# Binder design notes: an HTH lysR-type domain from Enterobacterales

The target is an HTH lysR-type domain-containing protein from Enterobacterales, and the sequence used may be one domain of it. Domains of this family are best known for binding DNA. The site poses a mixed chemical problem. Leucines, a phenylalanine, a methionine and a tryptophan offer greasy surface, but lysine and arginine side chains run between them, and a nearby loop offers backbone groups that need hydrogen-bonding partners. A binder therefore has to bury nonpolar side chains against the greasy parts, answer the positive charges, and satisfy the loop, all at once. The binder here was an 85-residue minibinder. Its structures and its binding outcomes alike were computed from modelled interfaces, and nothing was measured.

Target sequence: MKRPDYRTLQALDAVIRERGFERAAQKLCITQSAVSQRIKQLENMFGQPLLVRTVPPRPTEQGQKLLALLRRLNCWRKSGWAMNKPARRRCCCRWR
Starting binder sequence: MNNKSRKESSSAILNEMLKFLDVMEAAAEAAENGESKERARKKMEEAYRKLLKQMKKLTKGNPDLFELFISLAEEMYEPFVDALQ

A model of the two together, with the target as the first chain:
């Protein structure tokens, strides 16, 4: 089964968990510009902001609901796809 | 489709996904507490079918949002049902 492309969701989750766009970019092995573009794409799909660019970045109300959903999903997926599992294991951002 | 319509549909589908997850978690817990695995699986299947029907309605005119949430729903559903086998 082909896995869906969750890059936009992963970018949002990483920015919040890592408390910054730069750290998220490093975690995901992409540029800061790419992280921002993925989040913008997700926000366009939702028709509203999903984070506020404070220091550290904070989710909006809808961003919180989406992240809560994704984290509950991750708790129930031990061996299958999860937001963090395949990207974290295969992320080489420090050396790419 | 304008940003107000996207905001309304994305908000509604997030709520439906959370309701779906609540049902999935409750069915799994009931199976752990002695309810038959077949009954738990049937509850999960019904909840999944209801979710898909609502997603089609709620993401009309927003195919990227539909694709994203259908993918999440499928990824949530299959491991839960497989765990009951």
């Amino acid at each position: 089964m082909k896995r869906p492309d969750y890059r936009t969701l992963q970018a949002l989750d990483a920015v919040i968990r890592e408390r910054g766009f730069e750290r998220a970019a490093q975690k995901l092995c992409i540029t800061q510009s790419a992280v921002s573009q993925r989040i913008k794409q997700l926000e366009n799909m939702f028709g509203q902001p999903l984070l506020v660019r404070t220091v550290p970045p904070r989710p909006t109300e809808q961003g919180q609901k989406l992240l809560a959903l994704l984290r509950r999903l991750n708790c129930w997926r031990k061996s299958g796809w999860a937001m963090n599992k395949p990207a974290r294991r295969r992320c080489c951002c420090r050396w790419r | 489709m304008n940003n107000k319509s996207r905001k309304e549909s994305s908000s509604a589908i997030l709520n439906e996904m959370l309701k779906f997850l609540d049902v999935m978690e409750a069915a799994a817990e009931a199976a752990e507490n002695g309810e038959s695995k077949e009954r738990a699986r049937k509850k999960m299947e019904e909840a999944y079918r209801k979710l898909l029907k609502q997603m089609k309605k709620l993401t009309k005119g927003n195919p990227d949002l539909f694709e994203l949430f259908i993918s999440l729903a499928e990824e949530m559903y299959e491991p839960f049902v497989d765990a009951l086998q």

The starting binder met the target with its first and third helices. On helix 1, Arg6, Lys7, Ser10 and Ser11 worked along the target's stretch from Asn44 to Gln48. Further along, Leu14, Met17, Leu18 and Leu21 lay over target residues Lys65, Leu66, Leu69 and Arg72, while Asp22 and Glu25 formed salt bridges with Arg72. On helix 3, Leu65, Leu68, Phe69 and Leu72 covered target residues Phe46, Tyr6 and Leu9, and Phe80 reached Trp76. Each trial below was compared with the working design, meaning the best one so far.

Trial 1. Against the target, Asp64Tyr made for a binder predicted to be about unchanged, so the working design stayed as it was. Position 64 is at the start of the binder's helix 3. Asp64 had rested against the target's Met45, and Tyr64 did the same. The swap removed a negative charge and added an aromatic ring, but it kept the same single neighbour, which may be why little changed.

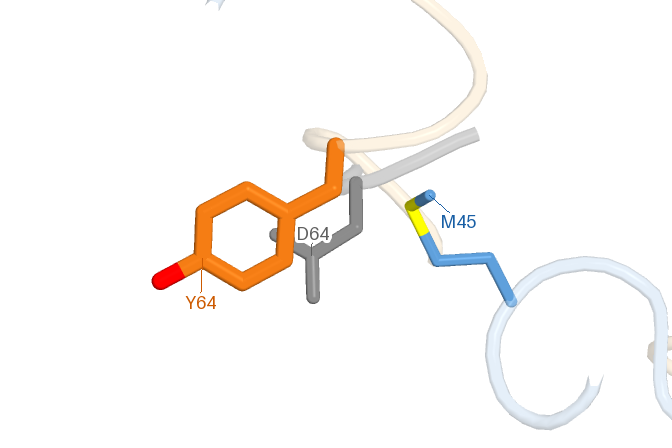
Close-up of Asp64Tyr beside the target's Met45, with the old side chain in gray, the new one in orange and the target in blue. These views use one predicted model apiece and draw its polar contacts as dashes; the discussion ignores those that don't recur across predictions.

Trial 2. Glu25Asp and Phe69Trp together were predicted to render the binder far less sticky toward the target, and the working design was kept. On helix 1, Glu25 had made a salt bridge with the target's Arg72 and a hydrogen bond to Trp76, which it also touched. Asp25 kept only the salt bridge, perhaps because its side chain is shorter. On helix 3, Trp69 still covered Phe46 and also reached Leu66 and Leu69. Hydrogen bonds from Lys7, Ser10 and Ser11 to the target's loop region were lost as well. The pair does not show which substitution did the harm.

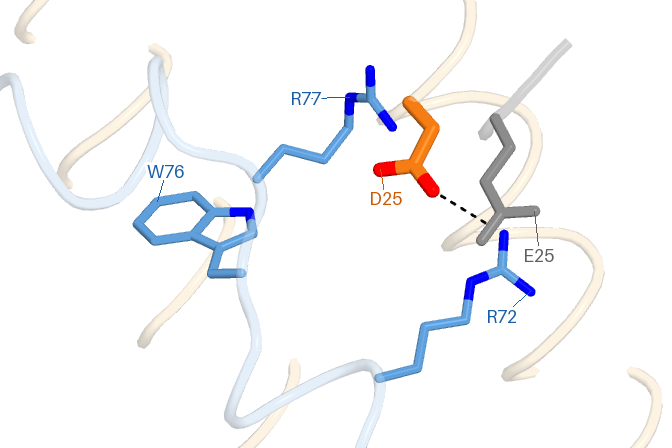
Close-up of Glu25Asp, with the target's Arg72, Trp76 and Arg77 drawn.

Trial 3. Affinity for the target after Leu14Asn and Phe69Leu was predicted to be greatly reduced, and neither substitution was carried forward. Leu14, in the middle of helix 1, had covered the target's Lys65 and Leu66. Asn14 kept Lys65, gained a hydrogen bond to Gln62 and lost Leu66. On helix 3, Leu69 no longer held steady contact with Phe46. Both changes gave up nonpolar contact, a likely cost on a greasy surface, but their shares cannot be separated.

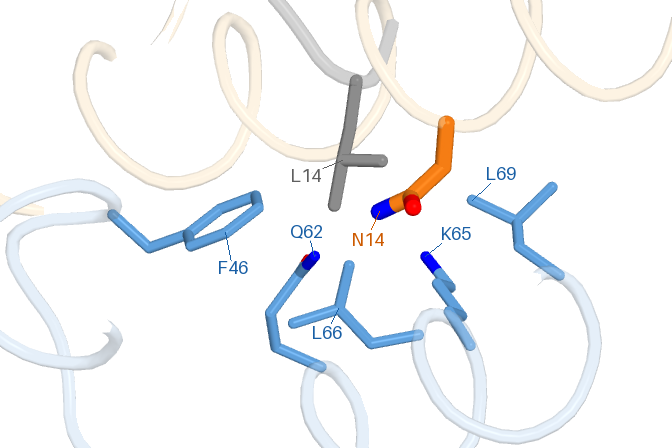
Close-up of Leu14Asn, with the target's Phe46, Gln62, Lys65, Leu66 and Leu69 drawn.

Trial 4. This trial examined Pro79Gln with Phe80Ile, and binding to the target was predicted to be enhanced by the pair, which became the new working design. Both positions are near the end of helix 3. Pro79 had made no steady contact, whereas Gln79 lay against the target's Trp76 and Arg77. Ile80 kept the contact with Trp76 that Phe80 had made. Nearby, Ala83 also came up against Trp76. The added contact from Gln79 may have helped, but the two substitutions were never modelled apart.

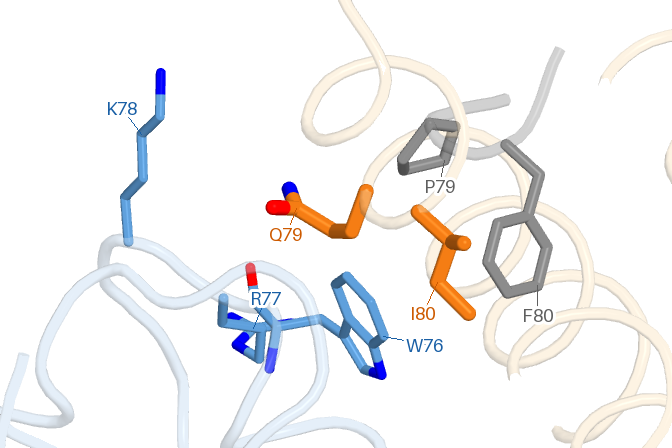
Close-up of Pro79Gln and Phe80Ile, with the target's Trp76, Arg77 and Lys78 drawn.

Trial 5. When Leu14Ile was modelled, the complex with the target was predicted to be destabilized, and the working design kept Leu14. Ile14 touched Lys65 and Leu66 as Leu14 had, and added Phe46 and Gln62. Around it, Asn15 lost its hydrogen bond to the target's Lys65, and Leu18 lost its contact with the same residue. Leucine and isoleucine are equally greasy, so polarity cannot be the reason. The shape of the side chain may matter, though the contacts at position 14 itself do not explain the loss.

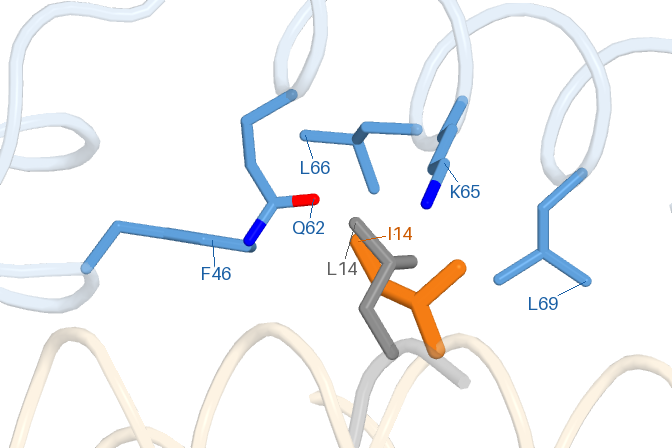
Close-up of Leu14Ile, with the target's Phe46, Gln62, Lys65, Leu66 and Leu69 drawn.

Trial 6. The binder was changed by Glu78Asp, and what followed for binding was a predicted impairment, so Glu78 stayed. This position, on helix 3 next to Gln79, made no steady contact with the target before or after the change. The charge was the same and the side chain only shorter. Elsewhere, Ser11 gained a hydrogen bond to the target's Gln62. Nothing in the contacts accounts for the poorer result.

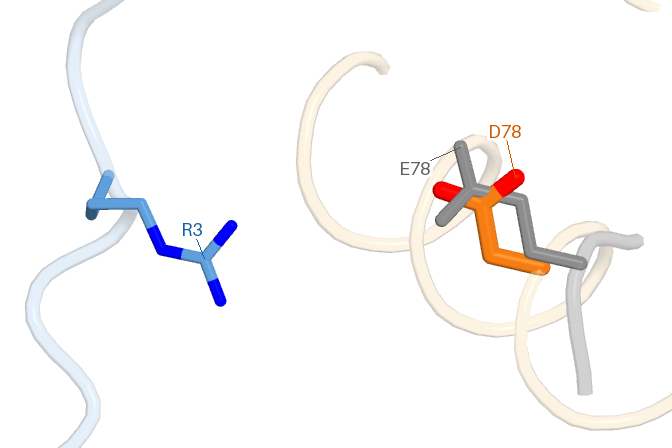
Close-up of Glu78Asp, with the target's Arg3 drawn.

Trial 7. Against the target, Arg6Lys with Ser11Ile made for a binder predicted to be about unchanged, and the working design was not altered. Near the start of helix 1, Lys6 kept everything Arg6 had done, including a side-chain hydrogen bond to the backbone of the target's Asn44 and contact with Gly47. Ser11 had formed a hydrogen bond to Gln48, while Ile11 rested against Gln62 instead. Lysine and arginine are both positively charged, which fits the even exchange at position 6. At position 11, one contact appears to have replaced another.

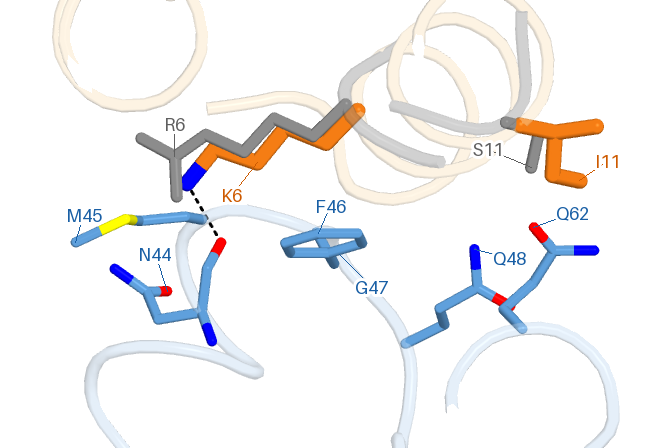
Close-up of Arg6Lys and Ser11Ile, with the target's Asn44, Met45, Phe46, Gly47, Gln48 and Gln62 drawn.

Trial 8. Glu25Arg and Gln79Tyr together were predicted to render the binder less sticky toward the target, and the working design kept its glutamate and glutamine. Arg25 still touched Trp76 but lost both the salt bridge with Arg72 and the hydrogen bond to Trp76. Tyr79 gave up Trp76, held on to Arg77, and picked up Gly80 through contact and a hydrogen bond to its backbone. Placing a positive side chain near the target's own Arg72 is a plausible cost, but Tyr79 may have contributed too.

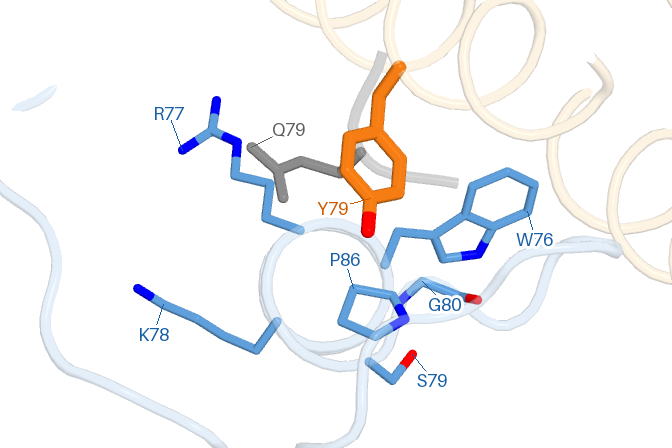
Close-up of Gln79Tyr, with the target's Trp76, Arg77, Lys78, Ser79, Gly80 and Pro86 drawn.

Trial 9. Affinity for the target after Leu21Phe was predicted to be improved, and Phe21 was carried into the new working design. Position 21 lies on helix 1, one residue before Asp22. Leu21 had rested on the target's Arg72 alone, whereas Phe21 covered both Arg72 and Leu69. Leu14 also gained contact with Phe46 and Gln62, while Met76 let go of Leu69. The larger aromatic side chain probably helped by covering more of the mixed greasy and charged surface.

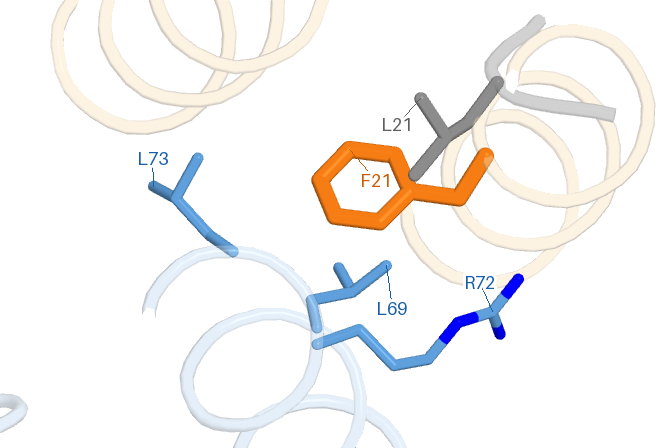
Close-up of Leu21Phe, with the target's Leu69, Arg72 and Leu73 drawn.

Trial 10. Here Lys7Arg was examined, and binding to the target was predicted to be about unaffected by it, so Lys7 remained. This residue, near the start of helix 1, touched the target's Gln48 and bonded to it through the binder's own backbone. Arg7 kept both and added a backbone-to-backbone hydrogen bond with Phe46. Glu75 also gained a salt bridge with the target's Arg3. Since the side chain's charge was preserved and the main bonds came from the backbone, a small effect seems reasonable.

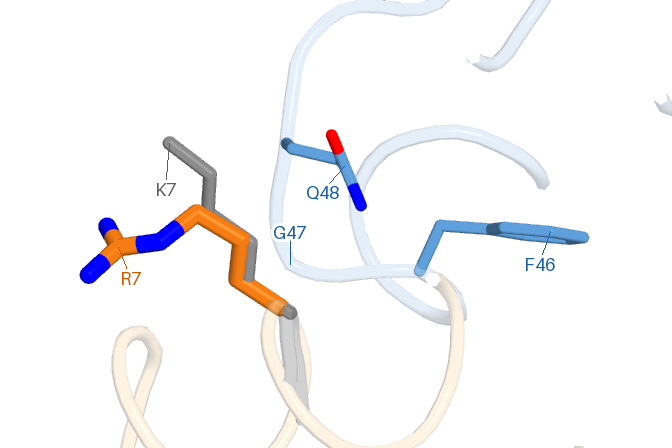
Close-up of Lys7Arg, with the target's Phe46, Gly47 and Gln48 drawn.

Trial 11. When Leu14Tyr was modelled, the complex with the target was predicted to be destabilized, and Leu14 was retained. In the working design Leu14 now touched Phe46, Gln62, Lys65 and Leu66. Tyr14 touched only Lys65 and Leu69, and the whole binder shifted in its placement. Arg6 lost its hydrogen bond to the backbone of Asn44, and Lys7 lost its hold on Gln48. The bulkier, partly polar tyrosine probably did not fit where leucine had been.

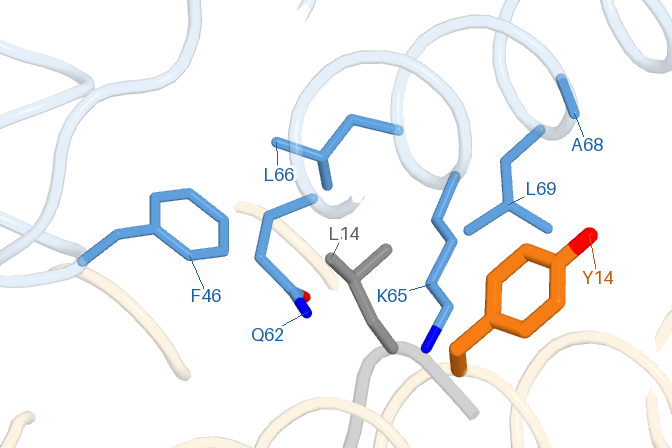
Close-up of Leu14Tyr, with the target's Phe46, Gln62, Lys65, Leu66, Ala68 and Leu69 drawn.

Trial 12. The binder was changed by Leu14Arg, and what followed for binding was a large predicted impairment, leaving the working design in place. Arg14 kept none of leucine's four neighbours and rested only on the target's Leu69. The placement shifted again, and Arg6 lost both its hydrogen bond to the backbone of Asn44 and its contact with Gly47. A positive charge is a poor replacement for a greasy side chain here, probably all the more so with the target's Lys65 close by.

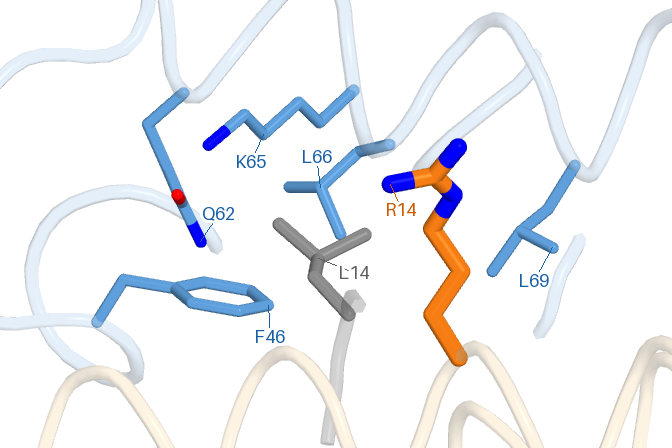
Close-up of Leu14Arg, with the target's Phe46, Gln62, Lys65, Leu66 and Leu69 drawn.

Trial 13. Against the target, Asn3Arg with Leu18Ala made for a predicted worse binder, and neither was adopted. Asn3, at the start of helix 1, had only grazed Gly47, and Arg3 held no steady contact. Leu18, one turn after Leu14, had covered Lys65 and Leu69, while Ala18 made only marginal contact with Leu69 and Arg72. Arg6 and Lys7 also lost contacts with the loop. The much smaller alanine probably left greasy surface uncovered, though the pair alone could not prove it.

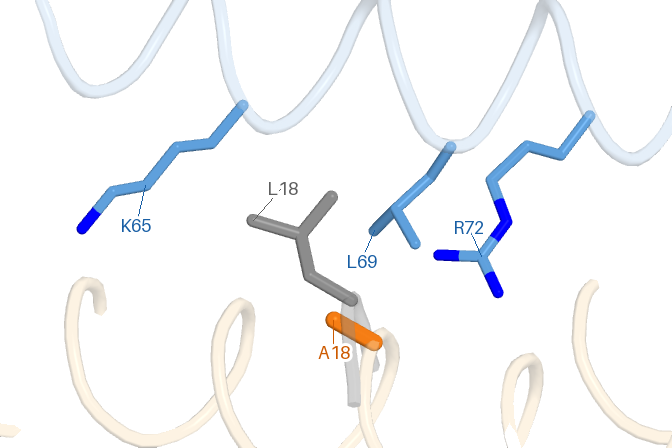
Close-up of Leu18Ala, with the target's Lys65, Leu69 and Arg72 drawn.

Trial 14. Asn3Arg on its own was predicted to render the binder no more or less sticky toward the target, to within a small margin, and Asn3 stayed. Arg3 now rested against Gly47, where Asn3 had only grazed it. A glycine has no side chain to pair with the new charge, which may be why the contact brought little. The result also points to Leu18Ala as the likely source of the loss in the previous trial, although that substitution was not tried alone.

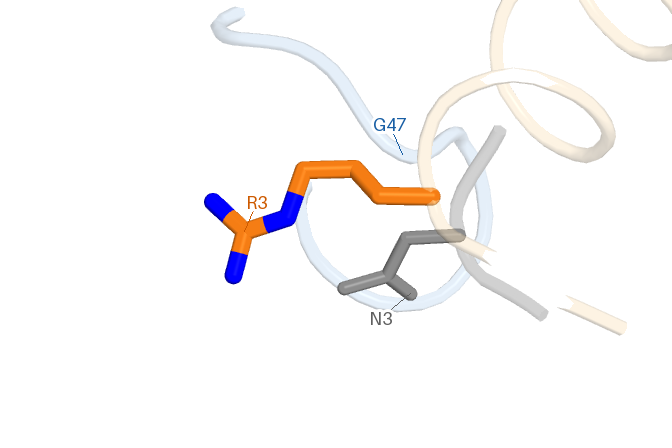
Close-up of Asn3Arg, with the target's Gly47 drawn.

Trial 15. Affinity for the target after Leu72Asn and Ala83Ile was predicted to be greatly reduced, and the working design kept both original residues. On helix 3, Leu72 had covered the target's Tyr6 and Leu9. Asn72 left them for Leu73 and a hydrogen bond to Arg77. Near the end of the same helix, Ile83 traded Trp76 for Trp81. The binder's placement shifted, and Ser71 lost Pro4. Putting a polar side chain where a greasy one had been is a likely part of the cost, but the two effects cannot be separated.

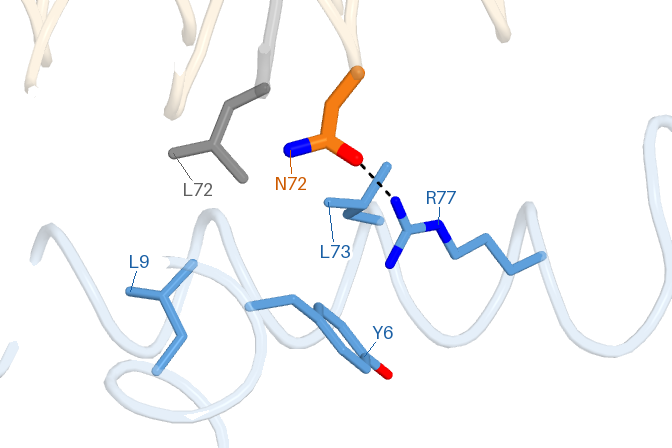
Close-up of Leu72Asn, with the target's Tyr6, Leu9, Leu73 and Arg77 drawn.

Trial 16. Here Ser11Val was examined, and binding to the target was predicted to be about unaffected by it, so Ser11 remained. The hydrogen bond from Ser11 to the target's Gln48 was lost, and Val11 rested against Gln62, just as isoleucine had done at this position. Lys7 lost its backbone bond to Gln48, while Leu72 gained one to Tyr6 through its own backbone. The polar and nonpolar contacts seem to be worth about the same here.

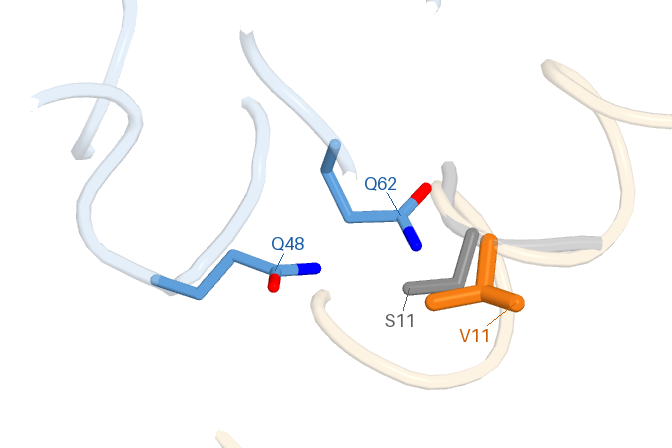
Close-up of Ser11Val, with the target's Gln48 and Gln62 drawn.

Trial 17. When Glu78Phe was modelled, the complex with the target was predicted to be about unaffected, and Glu78 stayed. Neither residue made steady contact with the target, so even a change from a charged side chain to a large aromatic one had little to act on. That does not explain why the milder change to aspartate had been predicted to do harm.

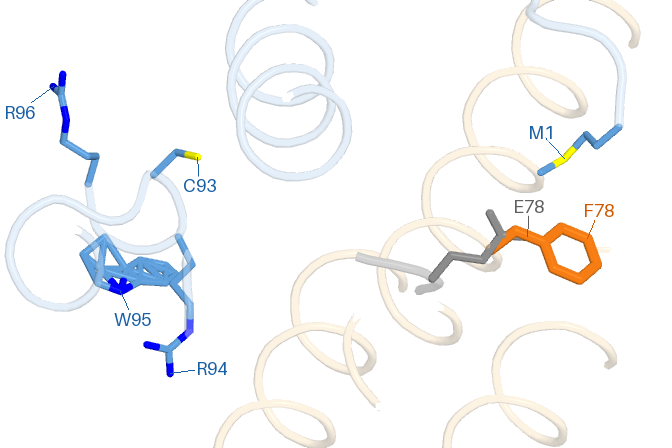
Close-up of Glu78Phe, with the target's Met1, Cys93, Arg94, Trp95 and Arg96 drawn.

Trial 18. The binder was changed by Ala83Val, and what followed for binding was, by prediction, almost no net effect, so Ala83 was kept. Val83 rested on the target's Trp76 as Ala83 had. The slightly larger nonpolar side chain found no new neighbour, which fits the flat result. It does not settle how much Ile83 had mattered beside Leu72Asn.

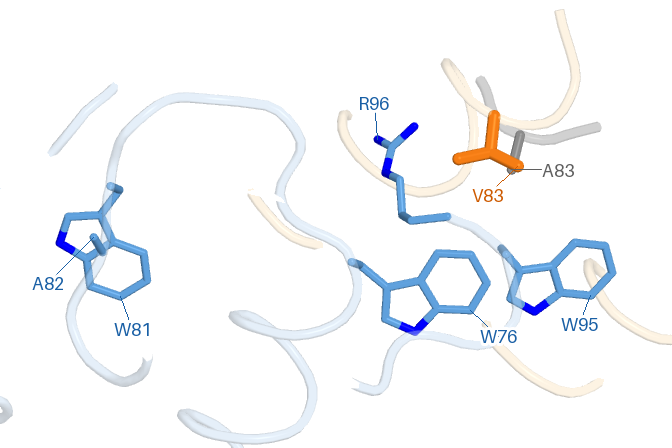
Close-up of Ala83Val, with the target's Trp76, Trp81, Ala82, Trp95 and Arg96 drawn.

The best design overall was the one reached in trial 9. It differs from the start by Leu21Phe, Pro79Gln and Phe80Ile, and it was predicted to bind better than the starting binder.

Final binder sequence: MNNKSRKESSSAILNEMLKFFDVMEAAAEAAENGESKERARKKMEEAYRKLLKQMKKLTKGNPDLFELFISLAEEMYEQIVDALQ

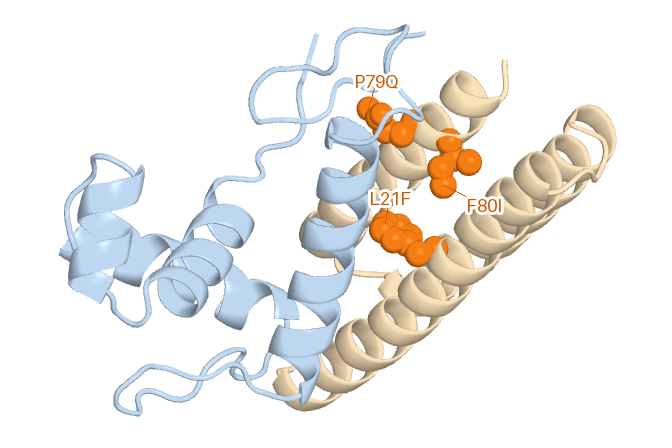
The whole final complex, with the target in pale blue, the binder in pale orange and the side chains that differ from the start as orange spheres.

What this target wants from a binder, as far as the predictions go, is a greasy first helix with charge placed only where the target can answer it. Position 14 was the most demanding. The predictions favored leucine there over isoleucine, tyrosine and arginine, each tried alone, and asparagine fared badly as part of a pair. Position 21 favored phenylalanine, which spans Leu69 and Arg72. Position 18 probably needs a leucine-sized nonpolar side chain.

At position 25, glutamate is the safer choice, since it pairs with Arg72 and also reaches Trp76. Both replacements lost ground, but each came with a second substitution. On helix 3, leucine at 72 and phenylalanine at 69 are favored with the same reservation. Glutamine at 79 and isoleucine at 80 worked as a pair against Trp76 and Arg77.

Other positions were forgiving. Arginine or lysine served about equally at 7, and probably at 6. Positions 3, 11 and 64 tolerated quite different side chains, and 83 accepted valine. Position 78 took phenylalanine but not aspartate, for no visible reason.

The predictions advise against polar or charged side chains at 14, and probably against shrinking 18, placing a polar residue at 72, or setting a positive charge beside Arg72. They also warn that extra contacts are not enough, because isoleucine at 14 touched more of the target and was still predicted to bind less well.